A site rich in leucine, edged with glutamine, glutamate and threonine, poses a double chemical problem: a binder must cover nonpolar surface without leaving the neighbouring polar groups short of partners. The site considered here lies on a lasso peptide biosynthesis protein from Falsiroseomonas, and the binder is a nanobody.

Target sequence, possibly one domain of the protein: MILAQARRFLETVWPEWHAERGRPLPAIPSTGTCGRSACFLQRVLAEAGQEARIRHGWFLAPGRPPARHAWVESTGLILDLTADQFGAPPLLGCPAPDARYRPGTDTADPSFQAARAVAVAAIWPRWQAATFLQSGGHPPG

Starting nanobody: QVQLQESGGGLVQPGGSLRLSCAASGSTSSILAMGWYRQPPGKQREWVATITSTGKTNYADSVKGRFAISRDNAKNTVYLQMNDLKPEDTAVYYCNAFQNLELSWGQGTQVTVSS

All structures and outcomes below are predictions from a structural model, plausible but untested by experiment. Residues are numbered sequentially along each chain, without an antibody numbering scheme. Each candidate carries changes to the parent sequence, meaning the best nanobody up to that point.

At the outset, the binder's CDR1 and CDR2 loops lie along the target's Thr75 to Leu77, Gly93 and Pro95. CDR3 meets the target's Met1, Leu3, Gln50, Leu77, Leu79 and Leu91, while the framework residues Tyr37 and Trp47 cover the target's Gln50, Glu51 and Thr75.

## Candidate 1

Predicted affinity after changing serine 53 to aspartate is greatly reduced. The CDR2 serine only grazes the target's Pro95, and the variant has no reliably modelled binding position. A charge beside the nonpolar proline ring may be costly, or the loop may depend on serine for its shape.

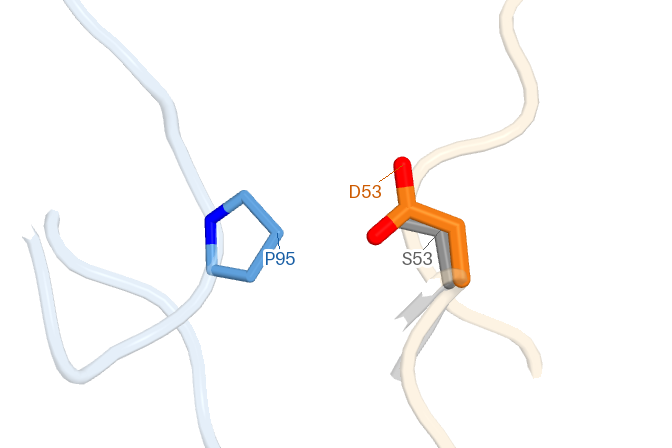
Serine 53 to aspartate beside the target's Pro95, with the old side chain gray, the new one orange and target residues blue. Throughout, dashed lines are the polar contacts of just the one model drawn; a bond that most other predictions lack is treated as absent in the text.

## Candidate 2

As far as predicted binding goes, asparagine 58 to serine is strongly detrimental. The CDR2 asparagine rests against the target's Thr75, and with serine the model finds no dependable complex. The shorter side chain may fail to reach this polar loop.

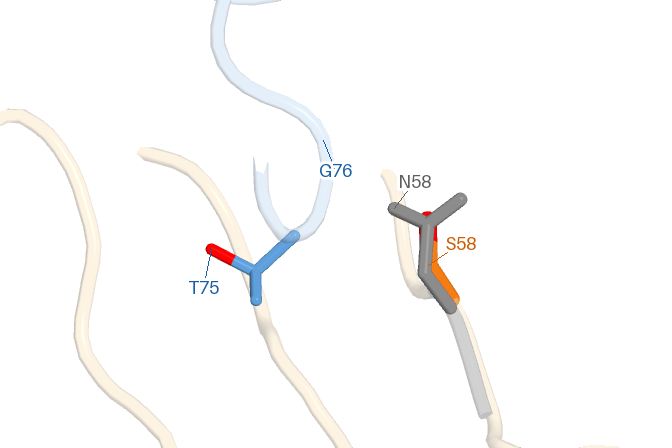
Asparagine 58 to serine, with the target's Thr75 and Gly76.

## Candidate 3

As a result of changing leucine 32 to valine, phenylalanine 98 to tyrosine and leucine 103 to tryptophan, computed affinity decreases. In the parent sequence, CDR1 Leu32 touches the target's Gly93. In CDR3, Phe98 lies against the target's Leu3, Leu77 and Leu79, and Leu103 meets the target's Gln50. The variant's placement is uncertain, so contacts cannot identify the change responsible.

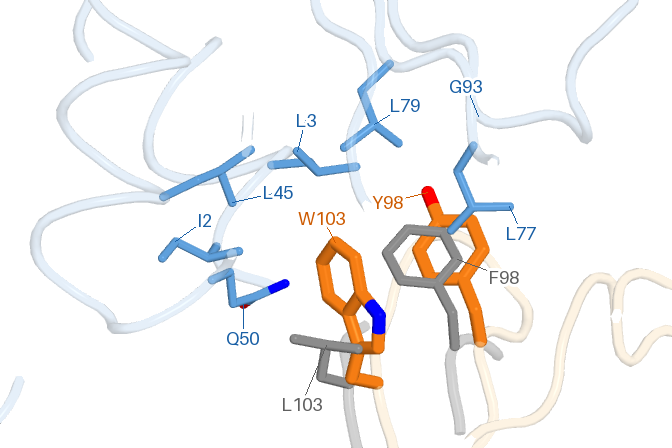
Phenylalanine 98 to tyrosine and leucine 103 to tryptophan, with target residues including Leu3, Gln50, Leu77 and Leu79.

## Candidate 4

With alanine 33 changed to tryptophan, the binder is expected to hold the target far less firmly. The CDR1 alanine sits directly against the target's Leu77, and no trustworthy arrangement emerges once it is replaced. A space that suits a methyl group probably cannot take an indole ring.

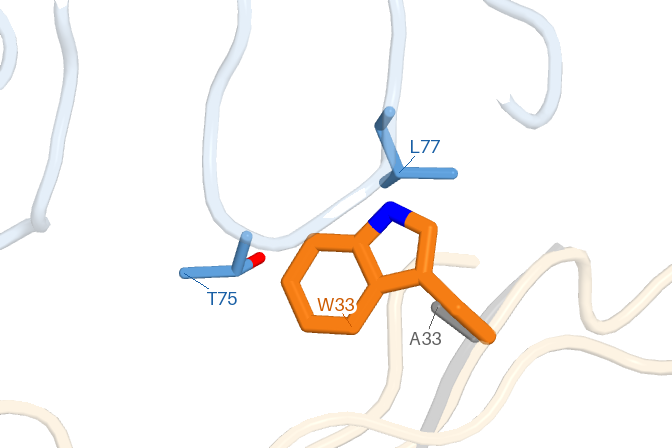
Alanine 33 to tryptophan, overlaid on the parent sequence's complex, with the target's Thr75 and Leu77.

## Candidate 5

The computed verdict on serine 53 to glutamine, asparagine 58 to histidine and phenylalanine 98 to leucine is that binding worsens sharply. The original residues border the target's Pro95, Thr75 and leucine cluster, respectively. The model cannot place this variant with confidence. Losing the aromatic ring could thin the nonpolar contact, but either CDR2 change could also account for the decline.

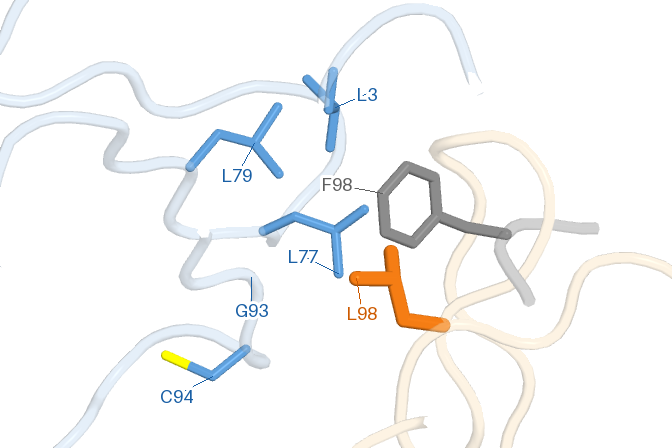
Phenylalanine 98 to leucine, near the target's Leu3, Leu77 and Leu79.

## Candidate 6

On a first reading of the prediction, glutamate 102 to lysine seems to hurt binding badly. The CDR3 glutamate contacts the target's Met1, whereas the lysine variant has no well-defined docking. Charge reversal may be unfavorable beside the positive amino terminus of the modelled target chain.

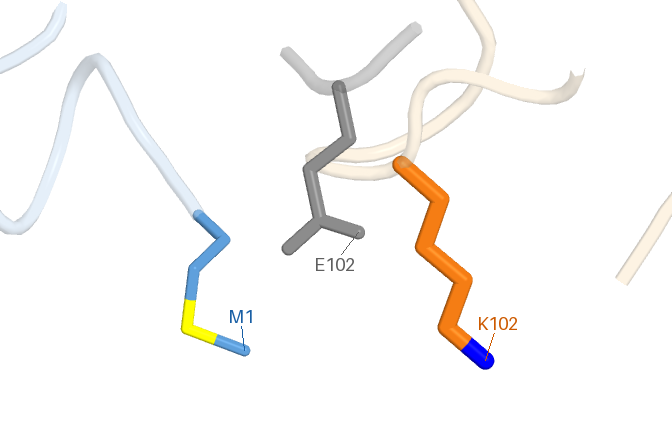
Glutamate 102 to lysine, overlaid on the parent sequence's complex, beside the target's Met1.

## Candidate 7

Modelled affinity after changing leucine 32 to phenylalanine, threonine 50 to isoleucine and threonine 52 to valine is much reduced. Before the changes, Leu32 meets the target's Gly93, while in CDR2 Thr50 meets the target's Thr75 and Thr52 the target's Gly76 and Pro95. Two hydroxyls are removed and a ring is added, but with no credible complex their effects cannot be separated.

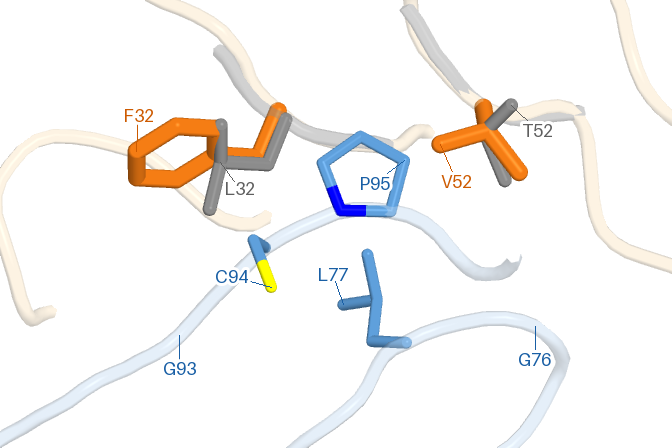
Leucine 32 to phenylalanine and threonine 52 to valine, overlaid on the parent sequence's complex, near the target's Gly76, Gly93 and Pro95.

## Candidate 8

For predicted binding, the combination of leucine 32 to tyrosine, serine 53 to leucine and leucine 103 to lysine is highly detrimental. The replaced residues adjoin the target's Gly93, Pro95 and Gln50, respectively, and the new contacts cannot be established. Crowding along the target's strand and a charge near its leucines are both possible causes.

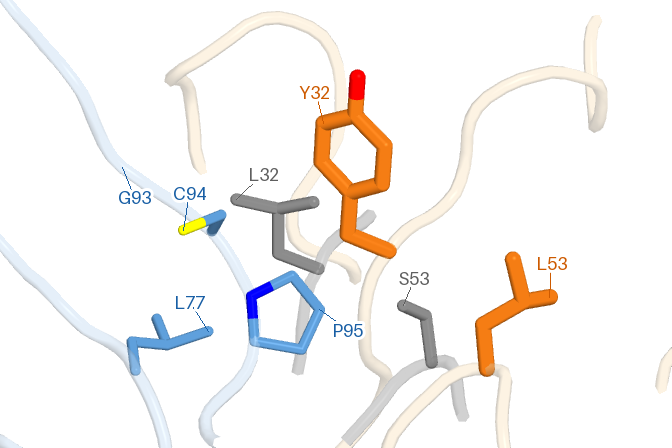
Leucine 32 to tyrosine and serine 53 to leucine, with the target's Leu77, Gly93, Cys94 and Pro95.

## Candidate 9

As a result of changing phenylalanine 98 to tyrosine alone, predicted affinity increases greatly. The new ring lies against the same target residues as the old one: Leu3, Leu77 and Leu79. No hydrogen bond to the target appears for its hydroxyl, so the contacts do not explain the gain. The result suggests that candidate 3 suffers from its other changes or from their combination with this one. Tyr98 enters the parent sequence.

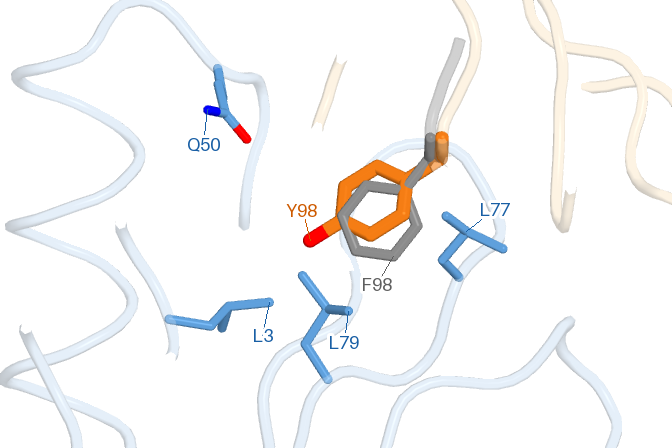
Phenylalanine 98 to tyrosine, among the target's Leu3, Gln50, Leu77 and Leu79.

## Candidate 10

With serine 29 changed to phenylalanine, threonine 52 to asparagine and lysine 56 to valine, the binder is predicted to grip the target much less firmly. Ser29 in CDR1 has no lasting target contact, and Lys56 in CDR2 only brushes the target's Ala96 and Pro97. An amide at position 52 may suit the target's Gly76 and Pro95 poorly, but the complex is unresolved and no change is isolated.

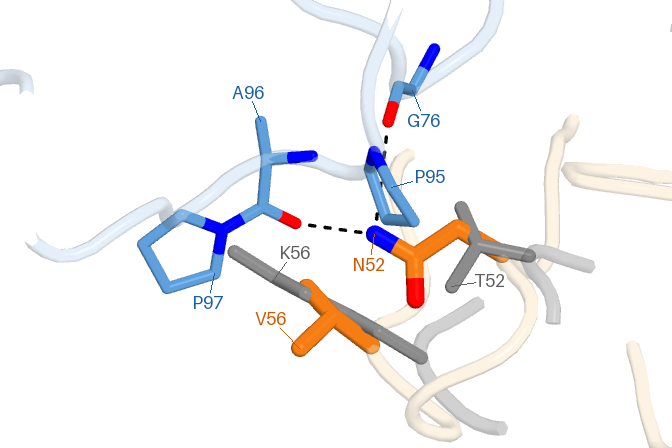
Threonine 52 to asparagine and lysine 56 to valine, with the target's Gly76, Pro95, Ala96 and Pro97.

## Candidate 11

The modelled verdict on tyrosine 98 to phenylalanine, leucine 101 to phenylalanine and leucine 103 to phenylalanine is that binding improves. Position 98 keeps its partners. Position 101, previously against the target's Leu91 and Gly93, now meets the target's Leu3, Leu91 and Leu92. Position 103 extends from the target's Gln50 to its Leu45, Leu77 and Leu79 as well.

Elsewhere, the binder's Tyr37 gains a hydrogen bond to the target's Gln50 and contact with its Glu51, and the binder's Thr50 gains a hydrogen bond to the target's Thr75. The binder's Leu32 and Asn58 lose their contacts with the target's Gly93 and Thr75, respectively. Broader aromatic coverage of the leucines plausibly outweighs these losses, although no single change can be credited. All three changes are carried forward.

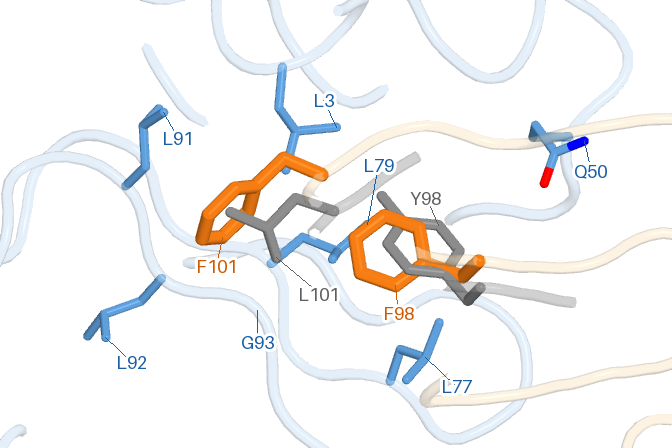
Leucine 101 to phenylalanine and tyrosine 98 to phenylalanine, with target residues including Leu3, Leu77, Leu79, Leu91 and Leu92.

## Candidate 12

At first sight of the prediction, phenylalanine 101 to leucine, glutamate 102 to valine and phenylalanine 103 to leucine together seem to hurt binding. Position 101 keeps the target's Leu3 and Leu91 but loses its Leu92, and position 103 retains only the target's Gln50. Val102 still touches the target's Met1, but lacks the glutamate's contact with the target's Ile2 and its hydrogen bonds to the backbone of both residues. The binder's Leu32 gains contact with the target's Leu77 and Gly93, apparently too little to offset the smaller CDR3 interface.

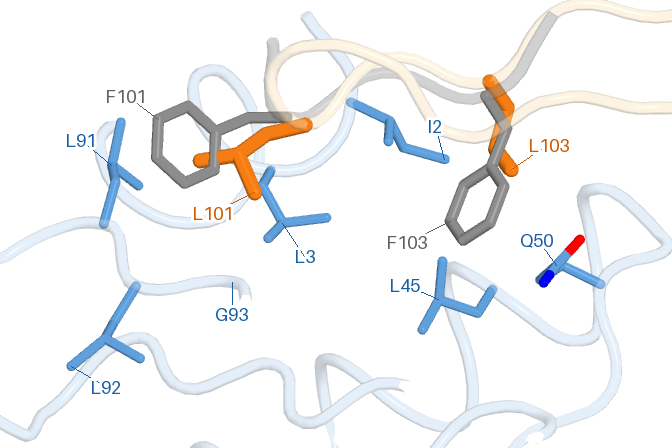
Phenylalanine 101 to leucine and phenylalanine 103 to leucine, with target residues including Leu3, Leu45, Gln50, Leu91 and Leu92.

## Candidate 13

Expected affinity after changing threonine 50 to serine, lysine 56 to valine and phenylalanine 103 to aspartate falls steeply. In the parent sequence, Thr50 hydrogen-bonds to the target's Thr75, Lys56 skims the target's Ala96, and Phe103 covers the target's Leu45, Gln50, Leu77 and Leu79. The variant yields no convincing complex. A carboxylate among leucines is a likely liability, though the other changes may contribute.

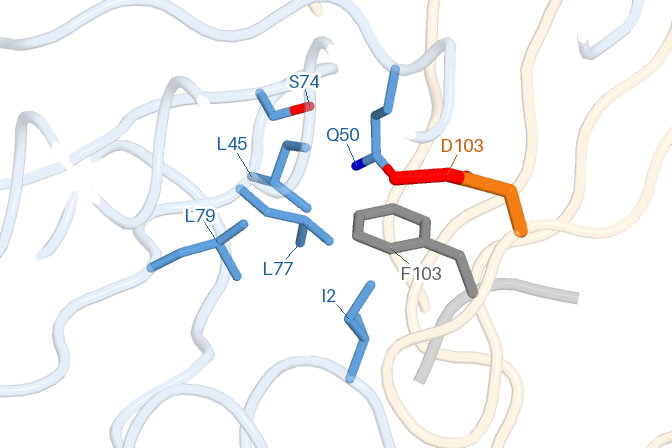
Phenylalanine 103 to aspartate, near the target's Leu45, Gln50, Leu77 and Leu79.

## Candidate 14

In terms of computed binding, alanine 33 to tryptophan with serine 53 to leucine and phenylalanine 103 to glutamine is severely detrimental. The model gives no secure placement. Tryptophan beside the target's Leu77 is already damaging alone in candidate 4, so little can be concluded about leucine near the target's Pro95 or glutamine facing its leucine cluster.

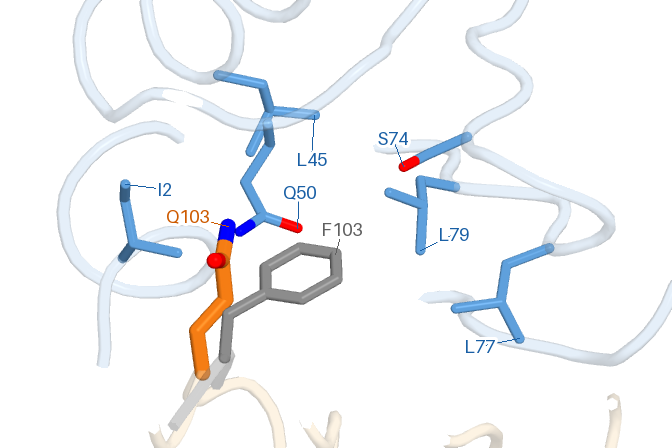
Phenylalanine 103 to glutamine, overlaid on the parent sequence's complex, near the target's Leu45, Gln50, Leu77 and Leu79.

## Candidate 15

Following the change of alanine 33 to serine, predicted affinity holds about level. Serine touches the target's Leu77 just as alanine does. Taken with the tryptophan result, this suggests that small size matters more here than strict nonpolarity. The parent sequence keeps alanine.

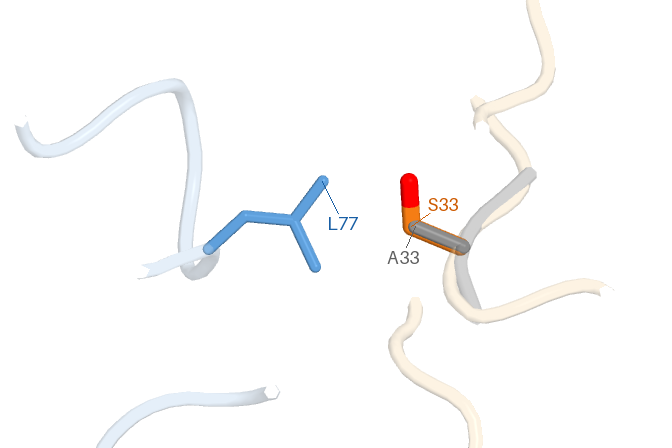
Alanine 33 to serine, beside the target's Leu77.

## Candidate 16

With threonine 52 changed to leucine, the binder is expected to hold the target more firmly. In the current parent sequence the threonine touches only the target's Gly76, while leucine also reaches its Leu77 and Pro95. The binder's Asn58 gains a hydrogen bond to the backbone of the target's Thr75, and the binder's Glu102 loses those to the target's Met1 and Ile2. Longer nonpolar reach probably explains the benefit. The shorter valine and polar asparagine lack that reach, although both appear only alongside other changes. Leu52 is retained.

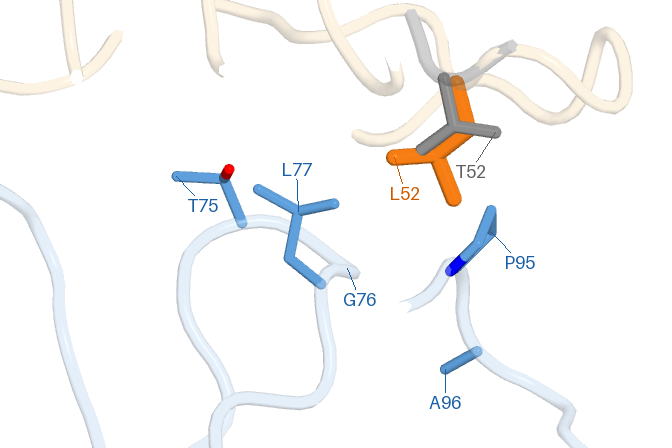
Threonine 52 to leucine, with the target's Thr75, Gly76, Leu77, Pro95 and Ala96.

## The resulting design

Candidate 16 is the best design overall, with a confidently modelled interface and far better predicted binding than the start. Its net changes are threonine 52 to leucine, leucine 101 to phenylalanine and leucine 103 to phenylalanine.

Final nanobody: QVQLQESGGGLVQPGGSLRLSCAASGSTSSILAMGWYRQPPGKQREWVATILSTGKTNYADSVKGRFAISRDNAKNTVYLQMNDLKPEDTAVYYCNAFQNFEFSWGQGTQVTVSS

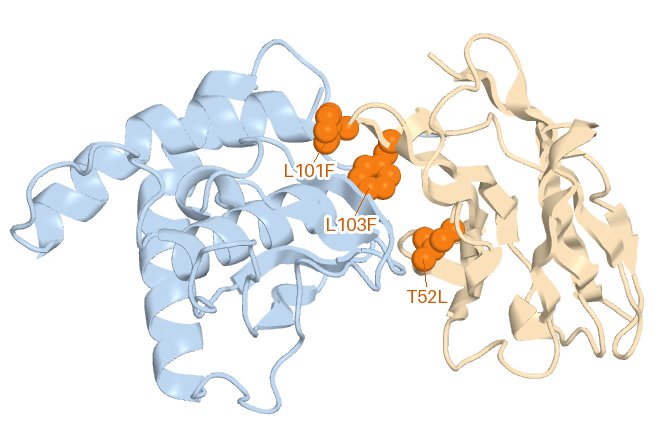
The whole final complex, with the target pale blue, the binder pale orange and side chains that differ from the start as orange spheres.

## What the target asks of a binder

The predictions favor aromatic side chains at binder positions 98, 101 and 103, covering the target's Leu3, Leu45, Leu77, Leu79, Leu91 and Leu92. Tyrosine outperforms phenylalanine at 98 in the starting sequence, but is untested alongside Phe101 and Phe103. They also favor leucine at 52, spanning the target's Gly76, Leu77 and Pro95, and a small residue at 33.

At the polar edge, the models support keeping the binder's Tyr37 for hydrogen bonds to the target's Gln50 and Glu51 backbone, Thr50 and Asn58 for hydrogen bonds to the target's Thr75, and Trp47 against the target's Glu51 and Thr75.

The clearest changes to avoid, each disfavored on its own, are tryptophan at 33, aspartate at 53, serine at 58 and lysine at 102. Charged or polar residues at 103 also appear unsuitable, though that evidence comes only from combined changes.